# Sequence variants of a minibinder against a ubiquitin carboxyl-terminal hydrolase

Our target is a ubiquitin carboxyl-terminal hydrolase from Aplysia californica, a member of an enzyme family that cleaves ubiquitin from attached molecules. The site is a largely hydrophobic stretch of strands and loops, bordered by short helices and several acidic residues. A 79-residue minibinder lays one strand along it, with three helices and their connecting loops nearby.

Target sequence: MASEQRWIPLESNPKVLNKYVHNLGMDAGWNFVDVFGLDPELLAMVPRPAAALVLLFPDDKETVNQLIGEYQSDYPDSLYYTKQTIGNACGTVAIVHALANNENVIPFDAAKHFKTFLEKTKPLNPEERAKHLEQDNLMGAAHGDCAQEGDTQAPSQDEHVKSHFVALVHCNGTLYELDGRKEAPVVHGTTSADTFLEDAAEVVKKFMARDPEI

Starting binder sequence: NEFRRWLRERLENFIEALKVWLPTEEEKREFVELSREALEYLMERDEFLDMRYIVMAIVPPEGIEERIRERREIRRRRQ

Predicted complex (target, then binder):
Amino acid sequence: MASEQRWIPLESNPKVLNKYVHNLGMDAGWNFVDVFGLDPELLAMVPRPAAALVLLFPDDKETVNQLIGEYQSDYPDSLYYTKQTIGNACGTVAIVHALANNENVIPFDAAKHFKTFLEKTKPLNPEERAKHLEQDNLMGAAHGDCAQEGDTQAPSQDEHVKSHFVALVHCNGTLYELDGRKEAPVVHGTTSADTFLEDAAEVVKKFMARDPEI
Amino acid sequence: NEFRRWLRERLENFIEALKVWLPTEEEKREFVELSREALEYLMERDEFLDMRYIVMAIVPPEGIEERIRERREIRRRRQ
């Protein structure tokens, strides 16, 4: 009877994402910003400390989905990880990963929805978290509102190319790639709050090196 | 081209989102100048940023002043 739920994909720009996360309760002083390049000159533009990165990449080829890093099936309970069950919700899943793993750093308005969602889902396993996200009307409504505002797309981006969002976070000195389509969190070595931006940028460079079209 | 125009528009959004946290008009102007300078530097070295690989960071409001200080130092060394 019920079929797999599908959402309208979120546009990959900070303006849309900031509206989404601020409406859900992320402190208005914290923002998504573009990282324009991965060399030191452009990383220096990014305010620090960066709490997380969100990466959008094309996933229409096997070569761009080859695993880099190592699965950690027995990841610590302090790492918030959820599966993705909703079609085209990878942007929201990546945002949830980025925000949920920074609850101790980013202020969240307790009167707004994300804090409540997080309280309900923290004790659950990744599959249960995914089901709660699927059934969460406020998360779905916020996503839908922001996805409609983000109808403007980059002029040269091919509409037929499948794209995927993932989050890079740090937890207890470990750099994690969190992807709800993968079997588990992926470890990319050690990091710290002070070095996270550079360490995560190196991971992104490895992602891009897989793609022969770059 | 269209890619360069798109990238400049994202830079303007970046600048507008962050400059509100700077207390003076002089600091806002300097932030704008340093941000644009950095982007033009990238464009001169690598004309083709693949826009299919988009990276965004979640950042605190307090970090902007420190970025201006670092950009001033980079500019000074180029002289």

All the structures we discuss are predictions, and the effect of each swap is computed from them rather than measured. Each trial alters the template, meaning the best design so far, and is compared with it. Residues belong to the binder unless they are identified as the target's.

1. We begin with E2R/D46E, which is computed to be favorable. In the first helix, E2 rests against target P155, whereas R2 has no steady partner. At loop position 46, the longer glutamate reaches target E41 and L42, where aspartate has no lasting contact. That reach may help, but we cannot separate the two swaps. Both enter the template.

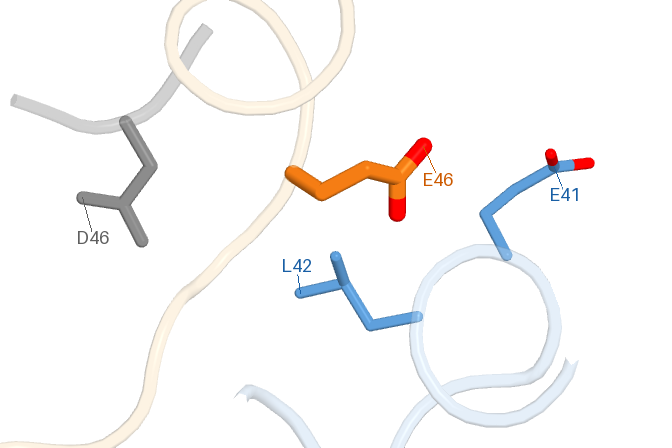
D46E beside target E41 and L42, with the old side chain gray, the new one orange and target residues blue. Only one of the repeated predictions is pictured each time, with dashes for its possible hydrogen bonds; the text counts only contacts that most of the models share.

2. With R10H/Y53F, predicted affinity is lower. R10 makes a salt bridge to target D34 and a hydrogen bond to the backbone of target S12; histidine offers a hydrogen bond to target D34 in their place. F53 stays among hydrophobic residues but lacks the hydroxyl that bonds Y53 to target D211. Either polar loss could matter.

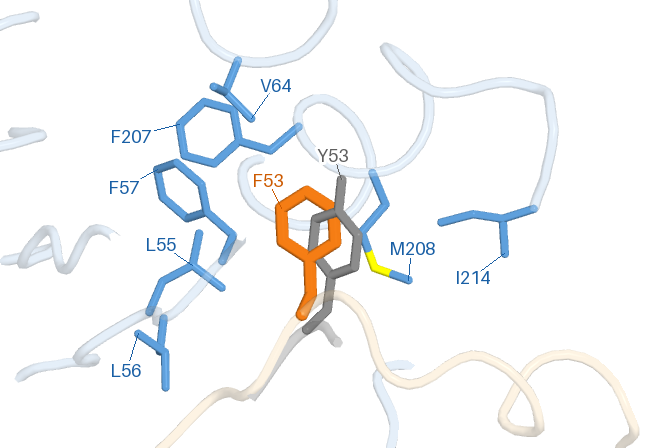
Y53F among target L55, F57, F207 and M208.

3. R10Q/P61V gives a large predicted loss. Glutamine gives up the arginine's links to target S12 and D34 and touches target Q5 instead. V61, unlike proline, has a backbone NH, and it forms a backbone hydrogen bond with target G29. The binder also shifts, and L7 and L11 leave target F36, which suggests that the first helix is less well seated.

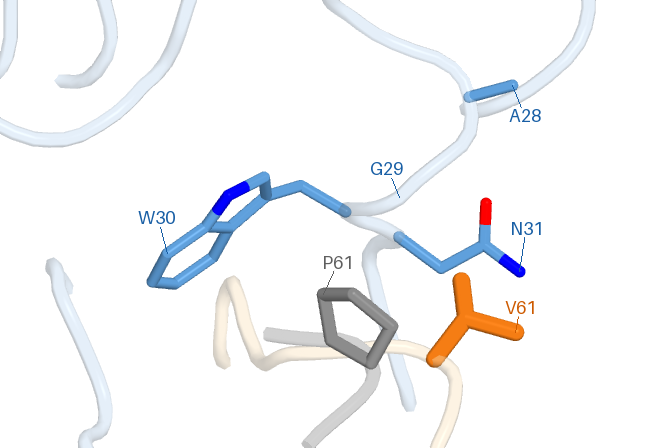
P61V next to target G29, W30 and N31.

4. E70F leaves predicted affinity about the same. In the third helix, E70 touches target A44 and sits near the like charge of target E41. Phenylalanine removes that repulsion and lies against target E41, A44 and M45. Meanwhile R67 loses its hydrogen bond to the backbone of target A44, perhaps offsetting any benefit. The template is unchanged.

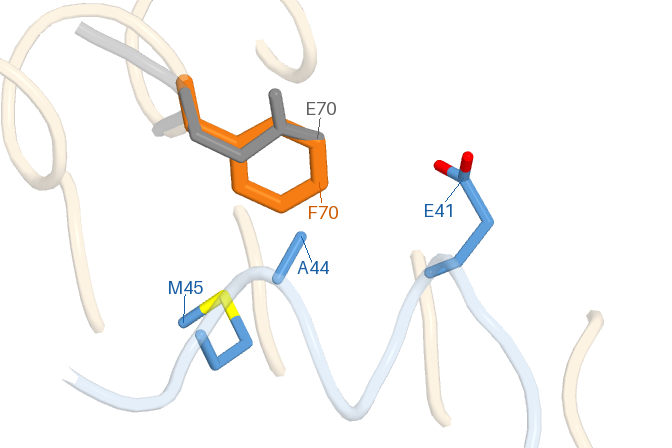
E70F facing target E41, A44 and M45.

5. The pair R67L/E70F is predicted to stabilize the complex. R67 bonds to the backbone of target A44 and V46, but lies near the positive target R48. Leucine keeps contact with target M45 and P47 without that charge, while F70 covers target E41 and A44. Since E70F alone is neutral, R67L appears to make the difference, possibly in cooperation with it. We carry both forward.

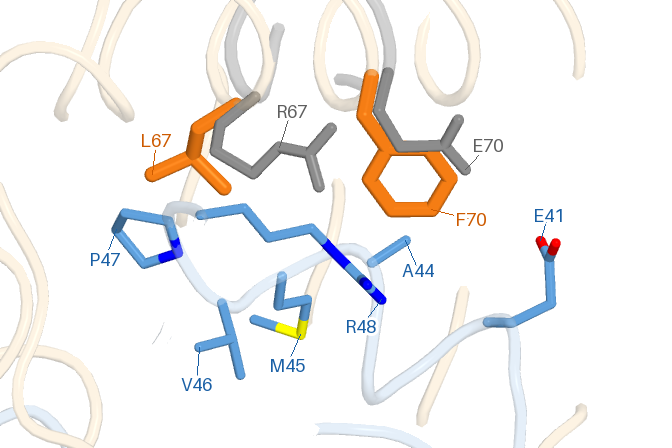
R67L and E70F with target E41, A44, M45, P47 and R48.

6. Next is L49Y, computed to be unfavorable. The loop residue L49 nestles against target F36, G37, L38 and M208, with a backbone hydrogen bond to target F36. Tyrosine bonds to the backbone of target V35 instead and loses target L38. The bulky ring may fit this spot less well than a compact aliphatic side chain.

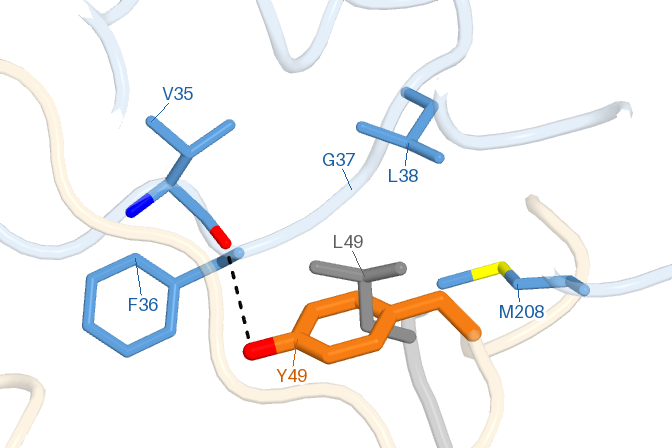
L49Y near target V35, F36, L38 and M208.

7. For R52S/F70Y, the prediction is essentially unchanged. Serine gives up a salt bridge to target E213 but stays against target P58. Tyrosine adds hydrogen bonds to target E41, which phenylalanine only touches. The effects could cancel, or both could be small, and neither swap is kept.

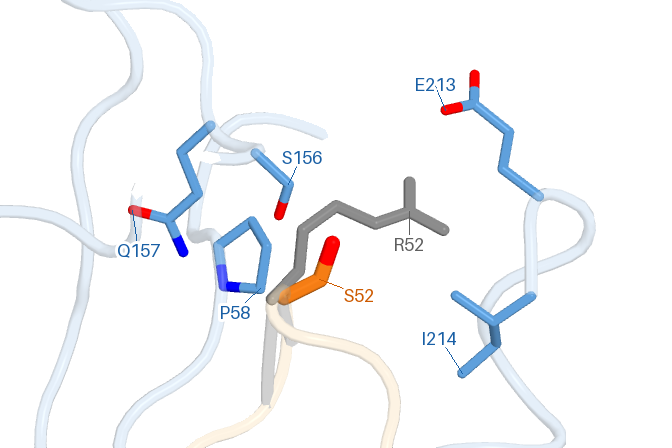
R52S with target P58, Q157 and E213.

8. M56H/I58V is also computed to be neutral. Both strand positions keep their backbone hydrogen bonds to the target. Histidine trades some of methionine's hydrophobic contact for hydrogen bonds to target E11, S12 and D34, which may compensate for placing a polar ring here. The shorter valine touches target A52 but no longer reaches target A98. The template stays.

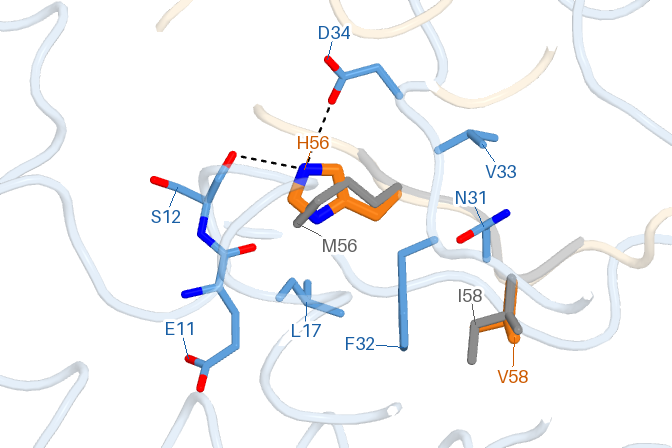
M56H and I58V among target E11, S12, L17, F32 and D34.

9. V55I/A57V brings a predicted loss. The backbone bonds to target V35 and V33 survive, and both larger side chains find more neighbors: target L38, L53 and V204 for I55, and target V35, A50 and L53 for V57. Between them, however, M56 loses its packing against target V54. The added bulk may crowd the strand, so more contact need not mean a better fit.

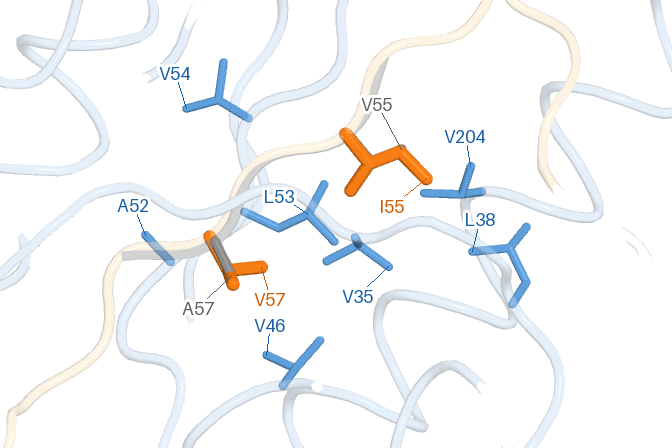
V55I and A57V against target V35, L38, L53 and V204.

10. With L11I/L49P, predicted affinity holds about level, and we keep the template. I11 touches target F36 just as leucine does. Proline retains the nonpolar contacts of L49 but loses the backbone hydrogen bond to target F36. That bond thus seems dispensable in this pair, which supports shape as the explanation for L49Y.

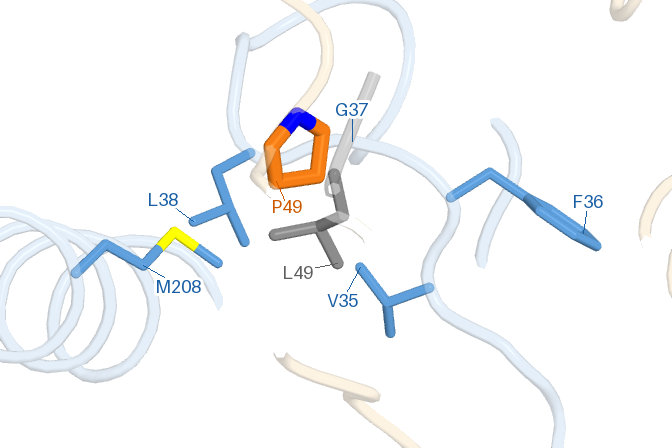
L49P beside target F36, G37, L38 and M208.

11. W6L/L49V is computed to be slightly unfavorable. W6 has no steady target contact in the template, and leucine only grazes target I8. Valine preserves the partners and backbone bond of L49, so the local contacts explain little. Elsewhere, R10 loses its bond to target S12 and L11 leaves target F36, hinting at a small disturbance of the first helix.

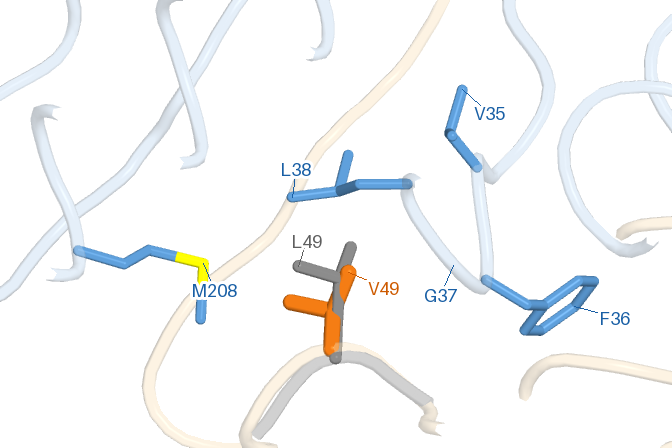
L49V beside target F36, G37, L38 and M208.

12. M56L/G63F is predicted to destabilize the complex. Flexible methionine lies against target P14, L17, V33 and V54. Of those side-chain contacts, branched leucine keeps only the first, turning toward target F32 and D34. F63 adds contact with target R48 and P49, in a region that glycine scarcely reaches. Poorer filling at position 56 is plausible, though neither swap is tested alone.

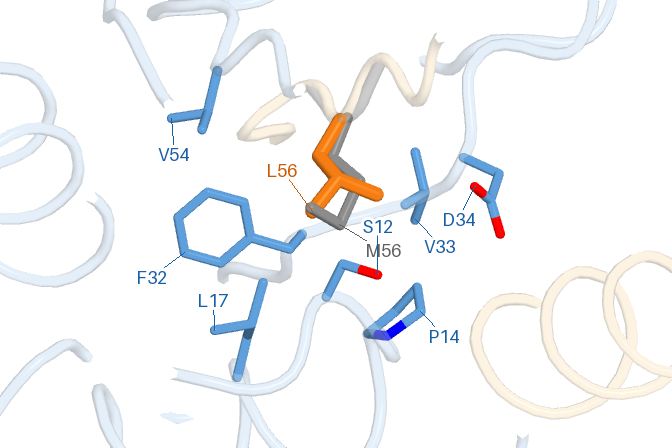
M56L among target P14, L17, F32, V33, D34 and V54.

13. The single swap R10Y makes predicted affinity much lower. Tyrosine touches target I8 and F36 and hydrogen bonds to target D34, but the salt bridge and the bond to the backbone of target S12 are gone. Histidine and glutamine lose those same interactions. We can infer that this position favors arginine's combination of positive charge, reach and hydrogen bond donors.

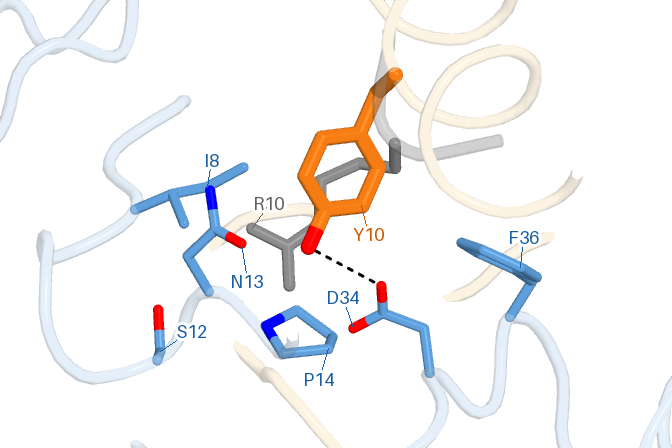
R10Y with target I8, S12, D34 and F36.

14. I54H/F70I is probably a predicted loss, though the result is uncertain. Histidine keeps the contacts of I54 with target S12 and L56 and adds hydrogen bonds to the serine. I70 retains target A44 but loses target E41. The cost of burying a polar ring, or reduced coverage by the third helix, might be responsible.

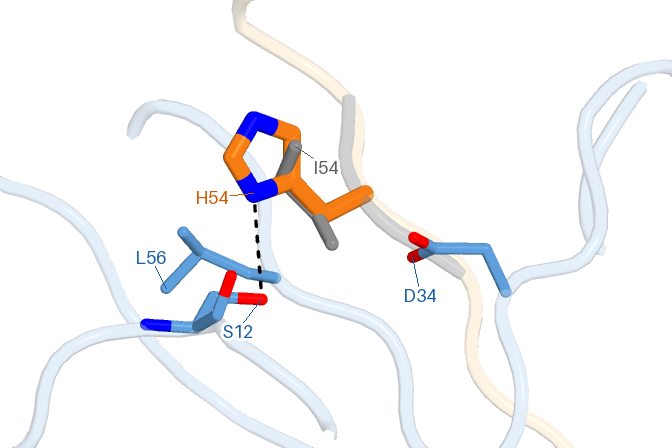
I54H near target S12, D34 and L56.

15. M56L/I58F is computed to be unfavorable, again with some doubt. Leucine once more loses methionine's packing against target L17, V33 and V54, and here target P14 as well. F58 extends beyond isoleucine's reach to target M26, L99 and I106. Both designs containing M56L fall behind, which casts suspicion on it, although the large ring could also strain the fit.

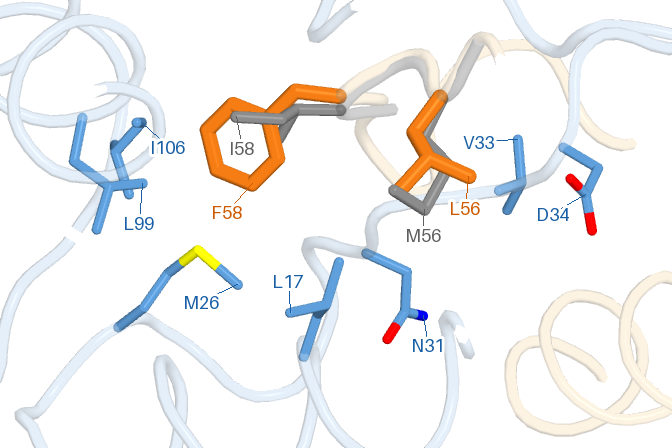
I58F and M56L with target L17, M26, D34, L99 and I106.

16. R71L yields a predicted gain and joins the template. Arginine and leucine alike only brush target M45, so the contacts do not explain the result. Leucine might help the third helix settle beside the nonpolar L67 and F70, but that is conjecture.

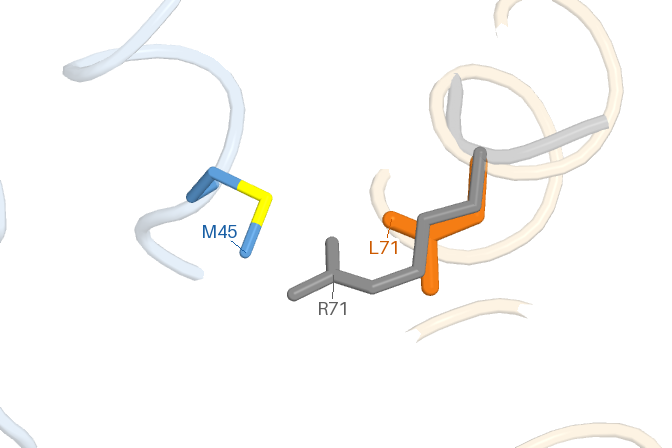
R71L near target M45.

17. With F48K, predicted affinity is lower. The phenylalanine in this loop lies against target F36 and L42, while lysine finds no steady partner. A charged, flexible side chain presumably prefers water to this hydrophobic patch and leaves it less well covered. F48 stays.

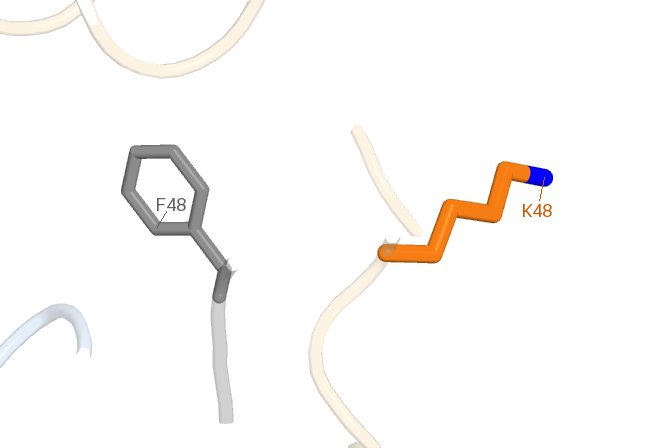
F48K, with no target residue close enough to be drawn.

18. R52S on its own makes no appreciable difference to predicted affinity and is not kept. Serine maintains the contact with target P58 and loses the salt bridge to target E213, as in trial 7. This bridge apparently contributes little, perhaps because water competes well for both charges.

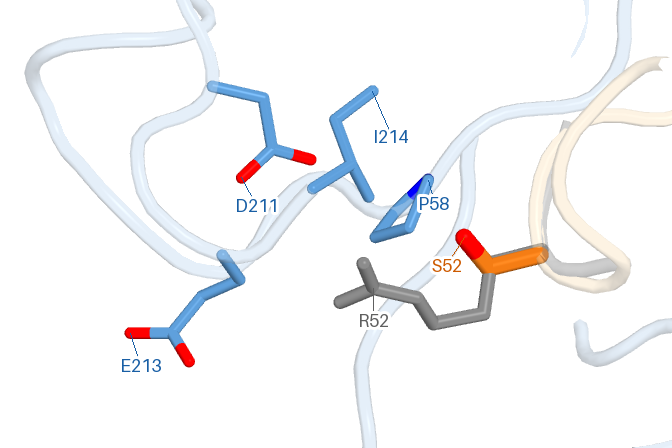
R52S with target P58, D211, E213 and I214.

The best design overall is the template from trial 16, carrying E2R/D46E/R67L/E70F/R71L. Its predicted affinity is far higher than that of the starting binder, and its interface is modelled with confidence.

Final binder sequence: NRFRRWLRERLENFIEALKVWLPTEEEKREFVELSREALEYLMEREEFLDMRYIVMAIVPPEGIEELIRFLREIRRRRQ

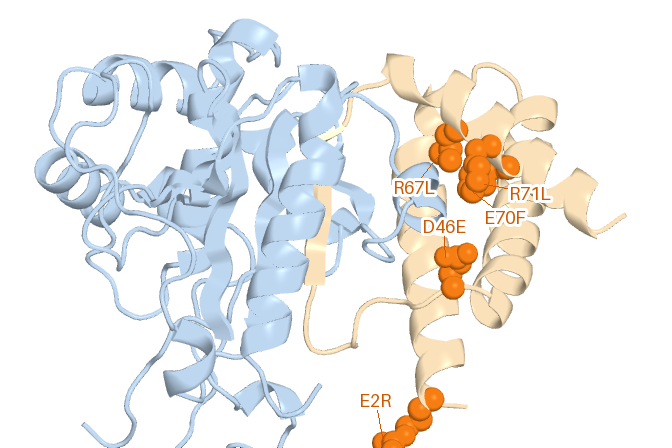
The whole final complex, with the target pale blue, the binder pale orange and side chains that differ from the start as orange spheres.

So what does this target want? The predictions favor a strand at positions 54 to 59 that hydrogen bonds to the target's backbone and presents well-fitted nonpolar side chains: isoleucine at 54 and 58, methionine at 56, and modest valine and alanine at 55 and 57. Beside it, the strongest preference is for arginine at 10, linking target D34 and S12. In the loop, they favor phenylalanine at 48 and a compact aliphatic residue at 49 around target F36, and possibly tyrosine at 53 for its bond to target D211. Along the third helix, they favor the nonpolar set L67, F70 and L71 near target M45, while position 52 can do without its charge.

The changes to avoid, according to these predictions, are replacing R10, putting lysine at 48 or a bulky ring at 49, and enlarging positions 55 and 57 together. Leucine at 56 also deserves caution, although it appears only alongside other swaps.